Biochemist: The target is an OmpR/PhoB-type domain-containing protein from Faecalibacterium: MQAKRLCAHGVQLELDCNRVWVDGREVNLTETEYKILRLLMQNPQRIFPVQTLYELVWNEPYYYVSNGTVMVHIRNLRTKIEEDPQSPRRICTVWGKGYHFANGGEDDHE

The starting design is a 64-residue minibinder: SFEERLRREGSPFLYDAFSSFVSQAEEVPGDPELTRAIAENIAKELDEDERRVFEALVREFLAQ

Predicted complex (target, then binder):
Amino acid sequence: MQAKRLCAHGVQLELDCNRVWVDGREVNLTETEYKILRLLMQNPQRIFPVQTLYELVWNEPYYYVSNGTVMVHIRNLRTKIEEDPQSPRRICTVWGKGYHFANGGEDDHE
Amino acid sequence: SFEERLRREGSPFLYDAFSSFVSQAEEVPGDPELTRAIAENIAKELDEDERRVFEALVREFLAQ
């Protein structure tokens, strides 16, 4: 098995297991938080509507009642990986469209 | 616009809540009963202060 990592904006994520580092420090994500982060980092620049994100991560049909579930998980993920969760730069919202990981795989801060 | 107001004055959680509401409302145009149900479901995740602001924004949105 080949160990591969995605690296972008100070975040390193292993593709095959729940191991994530932020600015070199390992962080503990729930499996759901990890799956969200992985999905977004695997597809930089792609905006994931809430319905699409829910169905890919939870493997269940989306219902409008599921929207709050995604929202809460994004908030919790931000508390763990953002430098400032009140000014998120890694897990971004595009108004009326959905979520994406920052602008591409480049790390402009370092 | 709603986006500009919430970006300037709201929390990221409230911003996401109303952004998600708008996105879902746009998928069911002409169905105010479902639109309100969507809003009520999102509001359950908000604290009292956030919910008050969110519900006011929903009323503005529906009033167009």
């Amino acid at each position: 098995m080949q160990a591969k990592r995605l690296c972008a904006h100070g975040v390193q994520l292993e593709l095959d297991c729940n191991r994530v580092w932020v600015d070199g420090r390992e962080v503990n994500l729930t499996e759901t938080e990890y799956k969200i982060l992985r999905l977004l980092m695997q597809n930089p620049q792609r905006i994931f509507p809430v319905q699409t994100l829910y169905e890919l991560v939870w493997n269940e049909p989306y219902y409008y009642v599921s929207n709050g579930t995604v929202m809460v998980h994004i908030r919790n993920l931000r508390t763990k990986i953002e430098e400032d969760p009140q000014s998120p730069r890694r897990i971004c919202t595009v108004w009326g469209k959905g979520y994406h990981f920052a602008n591409g795989g480049e790390d402009d801060h370092e | 616009s709603f986006e500009e107001r919430l970006r300037r004055e709201g929390s990221p959680f409230l911003y996401d809540a109303f952004s998600s509401f708008v996105s879902q409302a746009e998928e069911v145009p002409g169905d105010p009963e479902l639109t309100r149900a969507i809003a009520e479901n999102i509001a359950k995740e908000l604290d009292e202060d956030e919910r008050r602001v969110f519900e006011a924004l929903v009323r503005e949105f529906l009033a167009q």

Where do they meet?

Structural biologist: The binder's first two helices gather around the target's Trp95. The second also runs past target Met71, Arg78 and Tyr99, and the third lies along the target helix from Tyr64 to Val72. All the structures and outcomes here are computed predictions, and none is a measurement.

Biochemist: The first step puts phenylalanine in place of Ile42, which touches the target's Asn67 and Met71. Is that affinity-enhancing, affinity-reducing or neutral?

Structural biologist: Neutral, as predicted, so the starting design remains the running best. The ring adds target Gly68, but binder Ala37 and Asn41 lose touch with target Tyr64, which may cancel the gain.

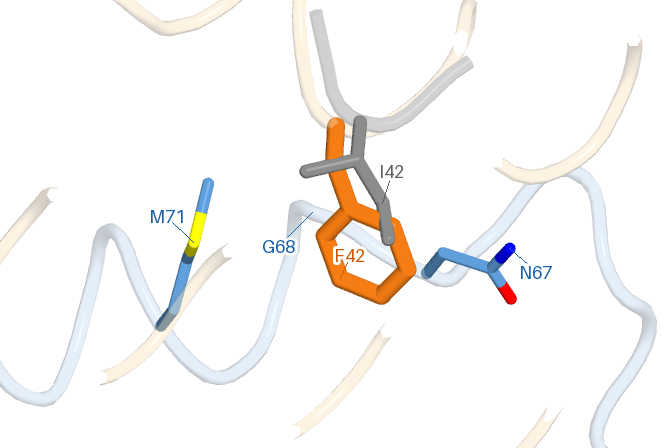
Phenylalanine in place of Ile42 near Asn67, Gly68 and Met71, with the old side chain gray, the new one orange and target residues blue. Only one of the repeated predictions is pictured each time, with dashes for its possible hydrogen bonds; the description keeps to bonds found in a majority of the models.

Biochemist: Imagine tyrosine in place of both Asp16 and Ile42. Asp16 forms a salt bridge with target Arg78 and hydrogen-bonds to Thr93 and Tyr99. How would affinity compare?

Structural biologist: Predicted affinity is far lower, and the binder cannot be placed reliably. Trading a small, charge-paired side chain for a bulky ring is a plausible cause, though the swaps aren't separated.

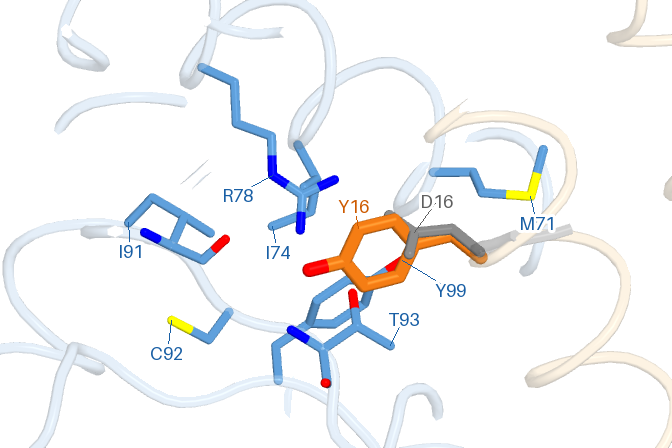
Tyrosine in place of Asp16, overlaid on the earlier pose near target Arg78, Thr93 and Tyr99.

Biochemist: I only have budget for improvements. Does leucine in place of Phe13 qualify? That ring lies against target Met71, Val72 and Arg75.

Structural biologist: It doesn't; predicted binding goes down. Leucine keeps Met71 and Arg75 but misses Val72, suggesting that this patch needs the ring's breadth.

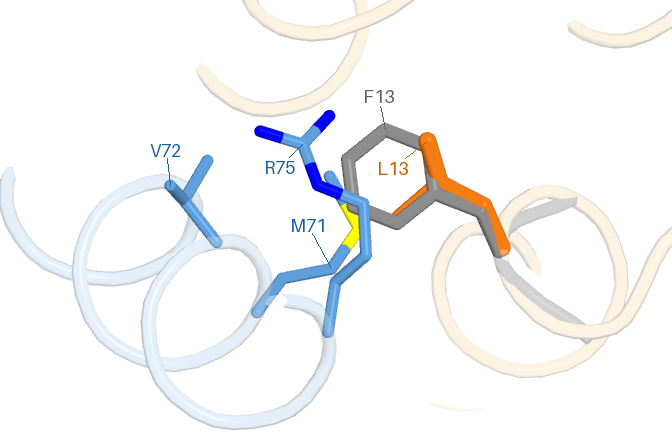
Leucine in place of Phe13 beside target Met71, Val72 and Arg75.

Biochemist: Glu45 rests against target Gly68 and Val72. Would arginine there help or hurt?

Structural biologist: Neither, really, in the prediction, so glutamate stays. Arginine keeps those contacts, reaches target Met71 and hydrogen-bonds to Thr69. Since reversing the charge changes so little, the side chain's carbon stem probably matters more than its tip.

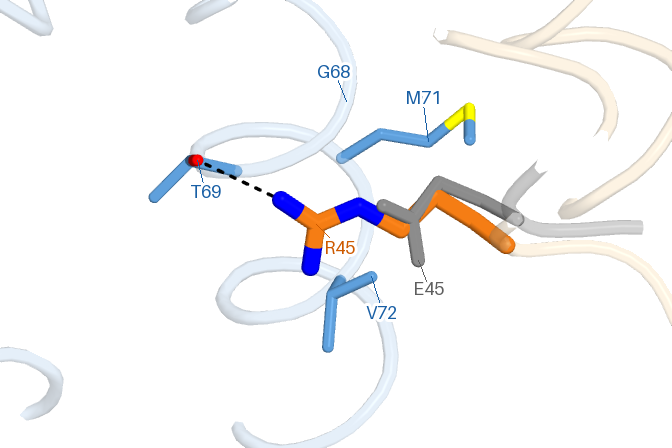
Arginine in place of Glu45 with target Gly68, Thr69, Met71 and Val72.

Biochemist: True or false: alanine in place of that same Glu45 would outperform the running best.

Structural biologist: False, it is predicted to underperform. Alanine still meets target Gly68 but falls short of Val72, so the position seems to need enough bulk to cover that valine.

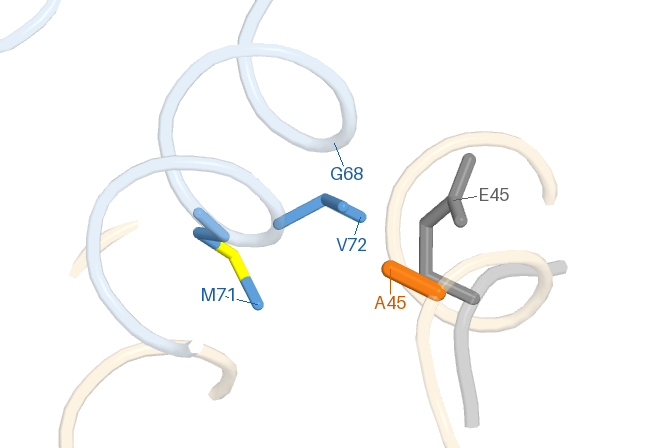
Alanine in place of Glu45 near target Gly68, Met71 and Val72.

Biochemist: Take valine in place of Ser19 with aspartate in place of Ser23. Each serine hydrogen-bonds to the backbone of target Gly96, and Ser19 also touches Trp95. Does binding weaken or strengthen?

Structural biologist: It is predicted to weaken sharply, with no dependable docking arrangement. A branched side chain and a charged one may crowd this close approach to the target's loop, but I can't divide the blame.

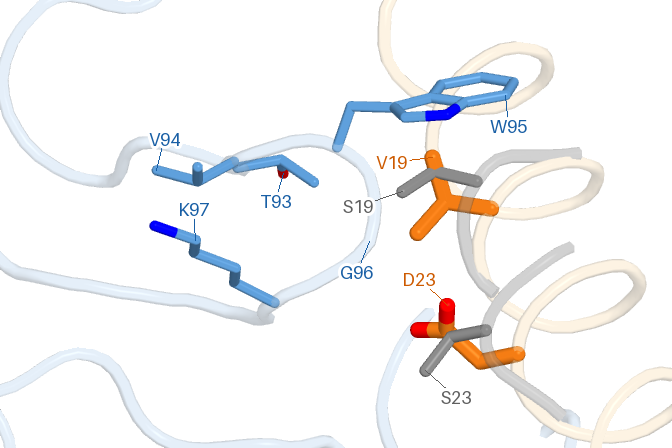
Valine in place of Ser19 and aspartate in place of Ser23 beside target Trp95, Gly96 and Lys97.

Biochemist: How would you classify glutamine in place of Pro12 with valine in place of Glu45? The proline touches target Gln86 and Pro88, the glutamate Gly68 and Val72.

Structural biologist: As affinity-enhancing in the model, and this becomes the running best. Gln12 keeps proline's partners, reaches target Arg78 and hydrogen-bonds through its backbone to Gln86. Val45 covers Gly68 and Val72 with a wholly nonpolar side chain. Either swap could be responsible.

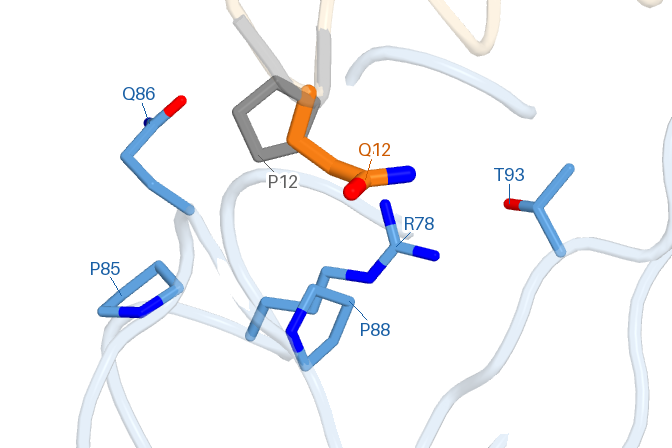
Glutamine in place of Pro12 near target Arg78, Gln86 and Pro88.

Biochemist: Picture that design with asparagine in place of Ser20 and phenylalanine in place of Ile42. Ser20 hydrogen-bonds to target Asn67, and Ile42 touches Asn67 and Met71. How does it compare?

Structural biologist: Predicted affinity is higher, so both swaps join the running best. Asn20 touches target Val50 and hydrogen-bonds to Tyr99, while binder Asp16 regains a bond to Tyr99 lost in the previous step. Phe42 keeps isoleucine's partners. Its earlier tie points toward Asn20, but that was in another background, so the credit is uncertain.

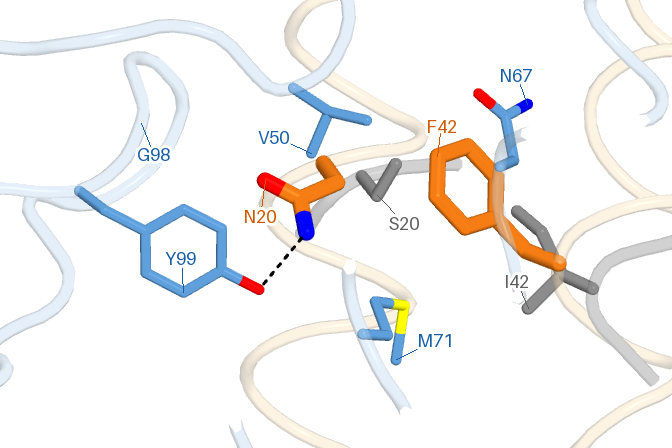
Asparagine in place of Ser20 and phenylalanine in place of Ile42 among target Val50, Asn67, Met71 and Tyr99.

Biochemist: Would glutamate in place of both Asp16 and Gln24 earn a share of my budget? Asp16 holds target Arg78, Thr93 and Tyr99; Gln24 hydrogen-bonds to Tyr62 and Asn67 and touches Tyr64.

Structural biologist: No, predicted binding drops. Glu16 keeps aspartate's interactions, but Glu24 loses the bond to Asn67, and binder Gln12 slips off target Arg78. The missing amide at 24 or the extra length at 16 could explain it.

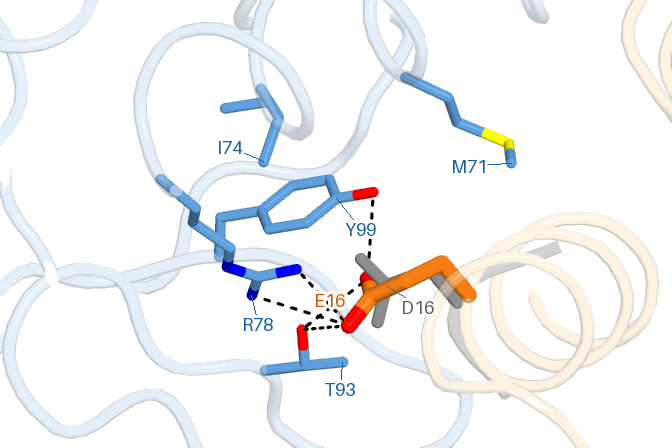
Glutamate in place of Asp16 with target Arg78, Thr93 and Tyr99.

Biochemist: Ala17 touches target Met71, and Leu34 touches target Tyr64. Would proline in place of Ala17 with methionine in place of Leu34 help or hurt?

Structural biologist: Hurt, badly, by the prediction. The new residues keep those partners, but binder Phe13 loses target Met71 and Val72. Proline lacks the backbone NH that a helix relies on, so I suspect distortion, without clearing the methionine.

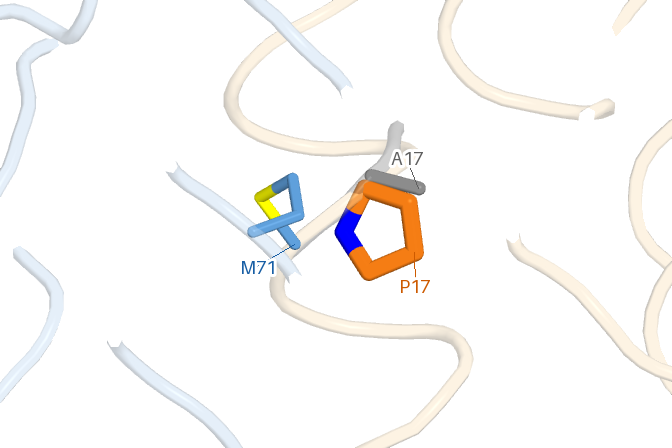
Proline in place of Ala17 beside target Met71.

Biochemist: Val45 covers target Gly68 and Val72. True or false: isoleucine there would beat the running best.

Structural biologist: False, the two are predicted to tie, and valine stays. Isoleucine also reaches target Met71, but once Val72 is covered, extra bulk apparently adds little.

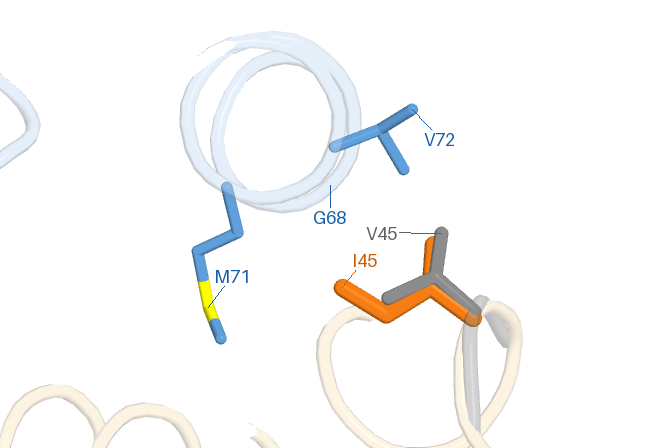
Isoleucine in place of Val45 near target Gly68, Met71 and Val72.

Biochemist: Does glycine in place of Ser23 weaken or strengthen binding? The serine sits against target Gly96 and hydrogen-bonds to its backbone.

Structural biologist: It strengthens predicted binding, giving a new running best. Yet the hydrogen bond is gone and glycine only grazes Gly96, so the contacts don't explain the gain. Perhaps this spot is simply cramped.

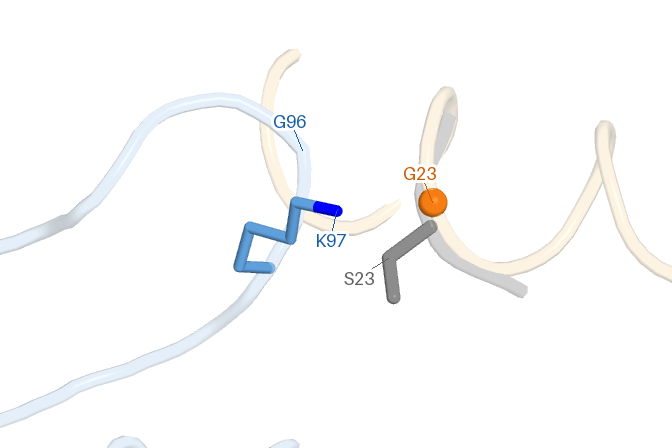
Glycine in place of Ser23 beside target Gly96 and Lys97.

Biochemist: Asn20 touches target Val50 and hydrogen-bonds to Tyr99. Which class does aspartate there fall into?

Structural biologist: Affinity-reducing, as computed. Asp20 keeps these interactions, but binder Asp16 loses its bond to target Tyr99 and its close fit against Thr93. Carboxylates one helical turn apart may repel each other and compete for the tyrosine.

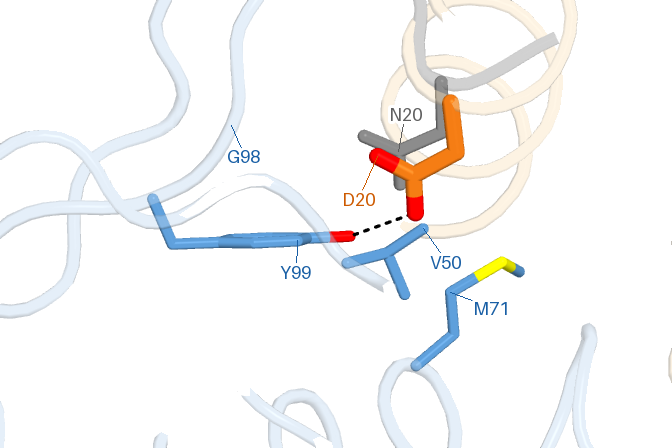
Aspartate in place of Asn20 near target Val50 and Tyr99.

Biochemist: Suppose the only difference is serine in place of Asn41, which lies against target Tyr64 and Val65. Where does affinity land?

Structural biologist: Higher, in the model, and this is now the running best. Serine gives up Val65, keeps Tyr64 and hydrogen-bonds to target Asn67. Its short hydroxyl arm seems well placed to meet that amide.

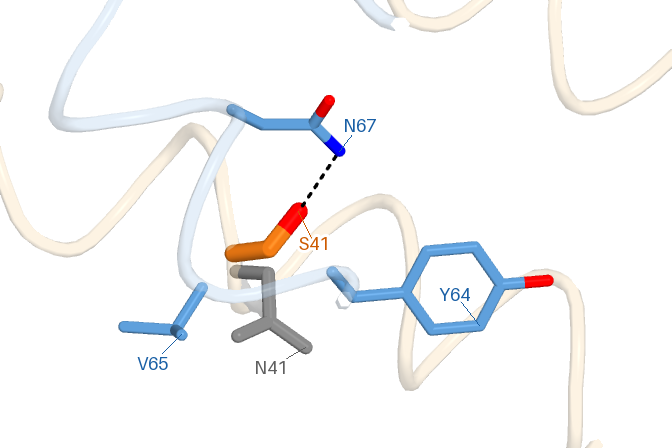
Serine in place of Asn41 with target Tyr64, Val65 and Asn67.

Biochemist: Is aspartate in place of Ser19 worth paying for? That serine touches target Trp95 and hydrogen-bonds to Gly96's backbone.

Structural biologist: It isn't; predicted binding falls. Aspartate keeps those interactions and adds target Thr93, but binder Asp16 loses its close fit there. A larger, charged group near Asp16 probably suits this snug spot poorly.

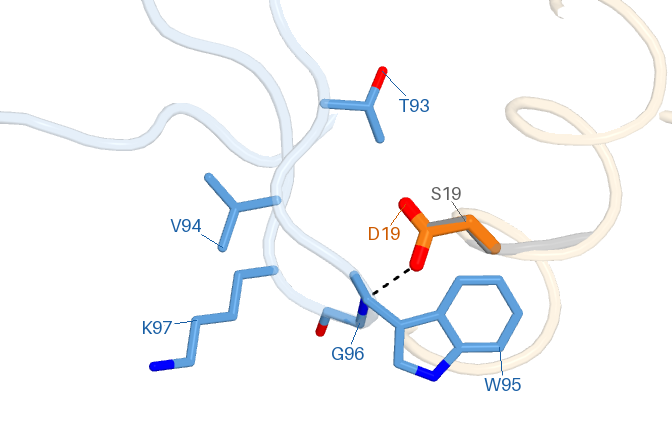
Aspartate in place of Ser19 near target Thr93, Trp95 and Gly96.

Biochemist: What about proline in place of that Ser19, with leucine in place of Ile38, which touches target Tyr64? Help or hurt?

Structural biologist: It is expected to hurt a great deal. Pro19 stays by target Trp95 and Gly96, and Leu38 by Tyr64, but binder Asp16 loses its fit against Thr93 and its bond to Tyr99. Proline disturbing the helix is the likelier cause, though neither swap appears alone.

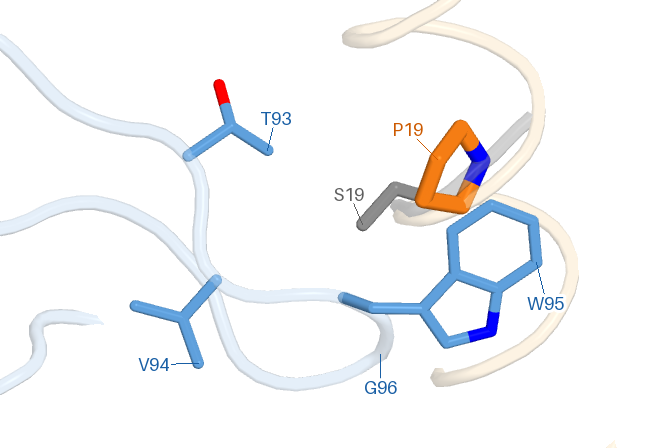
Proline in place of Ser19 beside target Thr93, Trp95 and Gly96.

Biochemist: Ser11, in a binder loop, only brushes target Gln86. True or false: histidine there would outperform the running best.

Structural biologist: False, the prediction is a tie, so serine stays. Histidine hardly meets Gln86 either, and the position probably lies too far out to matter much.

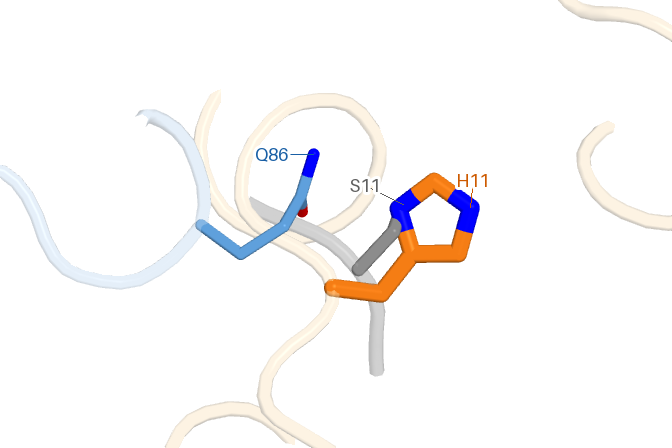
Histidine in place of Ser11 near target Gln86.

Biochemist: Which design comes out best overall?

Structural biologist: The one carrying Gln12, Asn20, Gly23, Ser41, Phe42 and Val45. Its interface is confidently modelled, and it is predicted to bind far better than the start: SFEERLRREGSQFLYDAFSNFVGQAEEVPGDPELTRAIAESFAKVLDEDERRVFEALVREFLAQ

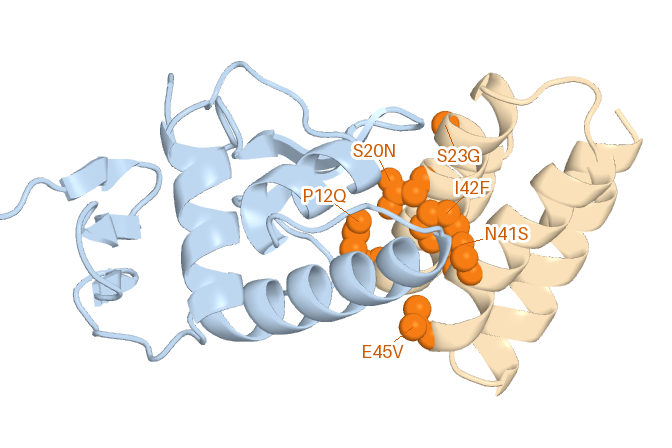
The final complex, with the target pale blue, the binder pale orange and side chains that differ from the start as orange spheres.

Biochemist: So what does this target want from a binder?

Structural biologist: The predictions favor a polar center with nonpolar cover around it. Binder Asp16 pairs with target Arg78 and bonds to Thr93 and Tyr99, with neutral Asn20 alongside. Target Met71 and Val72 suit an aromatic ring at binder position 13 and something larger than alanine at 45, where valine suffices. Position 42 takes isoleucine or phenylalanine. Small residues are favored along the target's Trp95 and Gly96, serine at 19 and glycine at 23. Target Asn67 finds hydrogen-bond partners in binder Ser41 and Gln24, while Gln12 meets the Gln86 loop.

Binder Phe2, Glu3, Leu6, Tyr15 and Phe18 surround target Trp95, and Leu34 and Ile38 cover Tyr64, though no step isolates their contributions. The predictions argue against extra negative charge at 19 or 20 and against shrinking 13 or cutting 45 to alanine. With less certainty, since the swaps came in pairs, they also disfavor replacing Asp16 or putting proline in the middle of the second helix.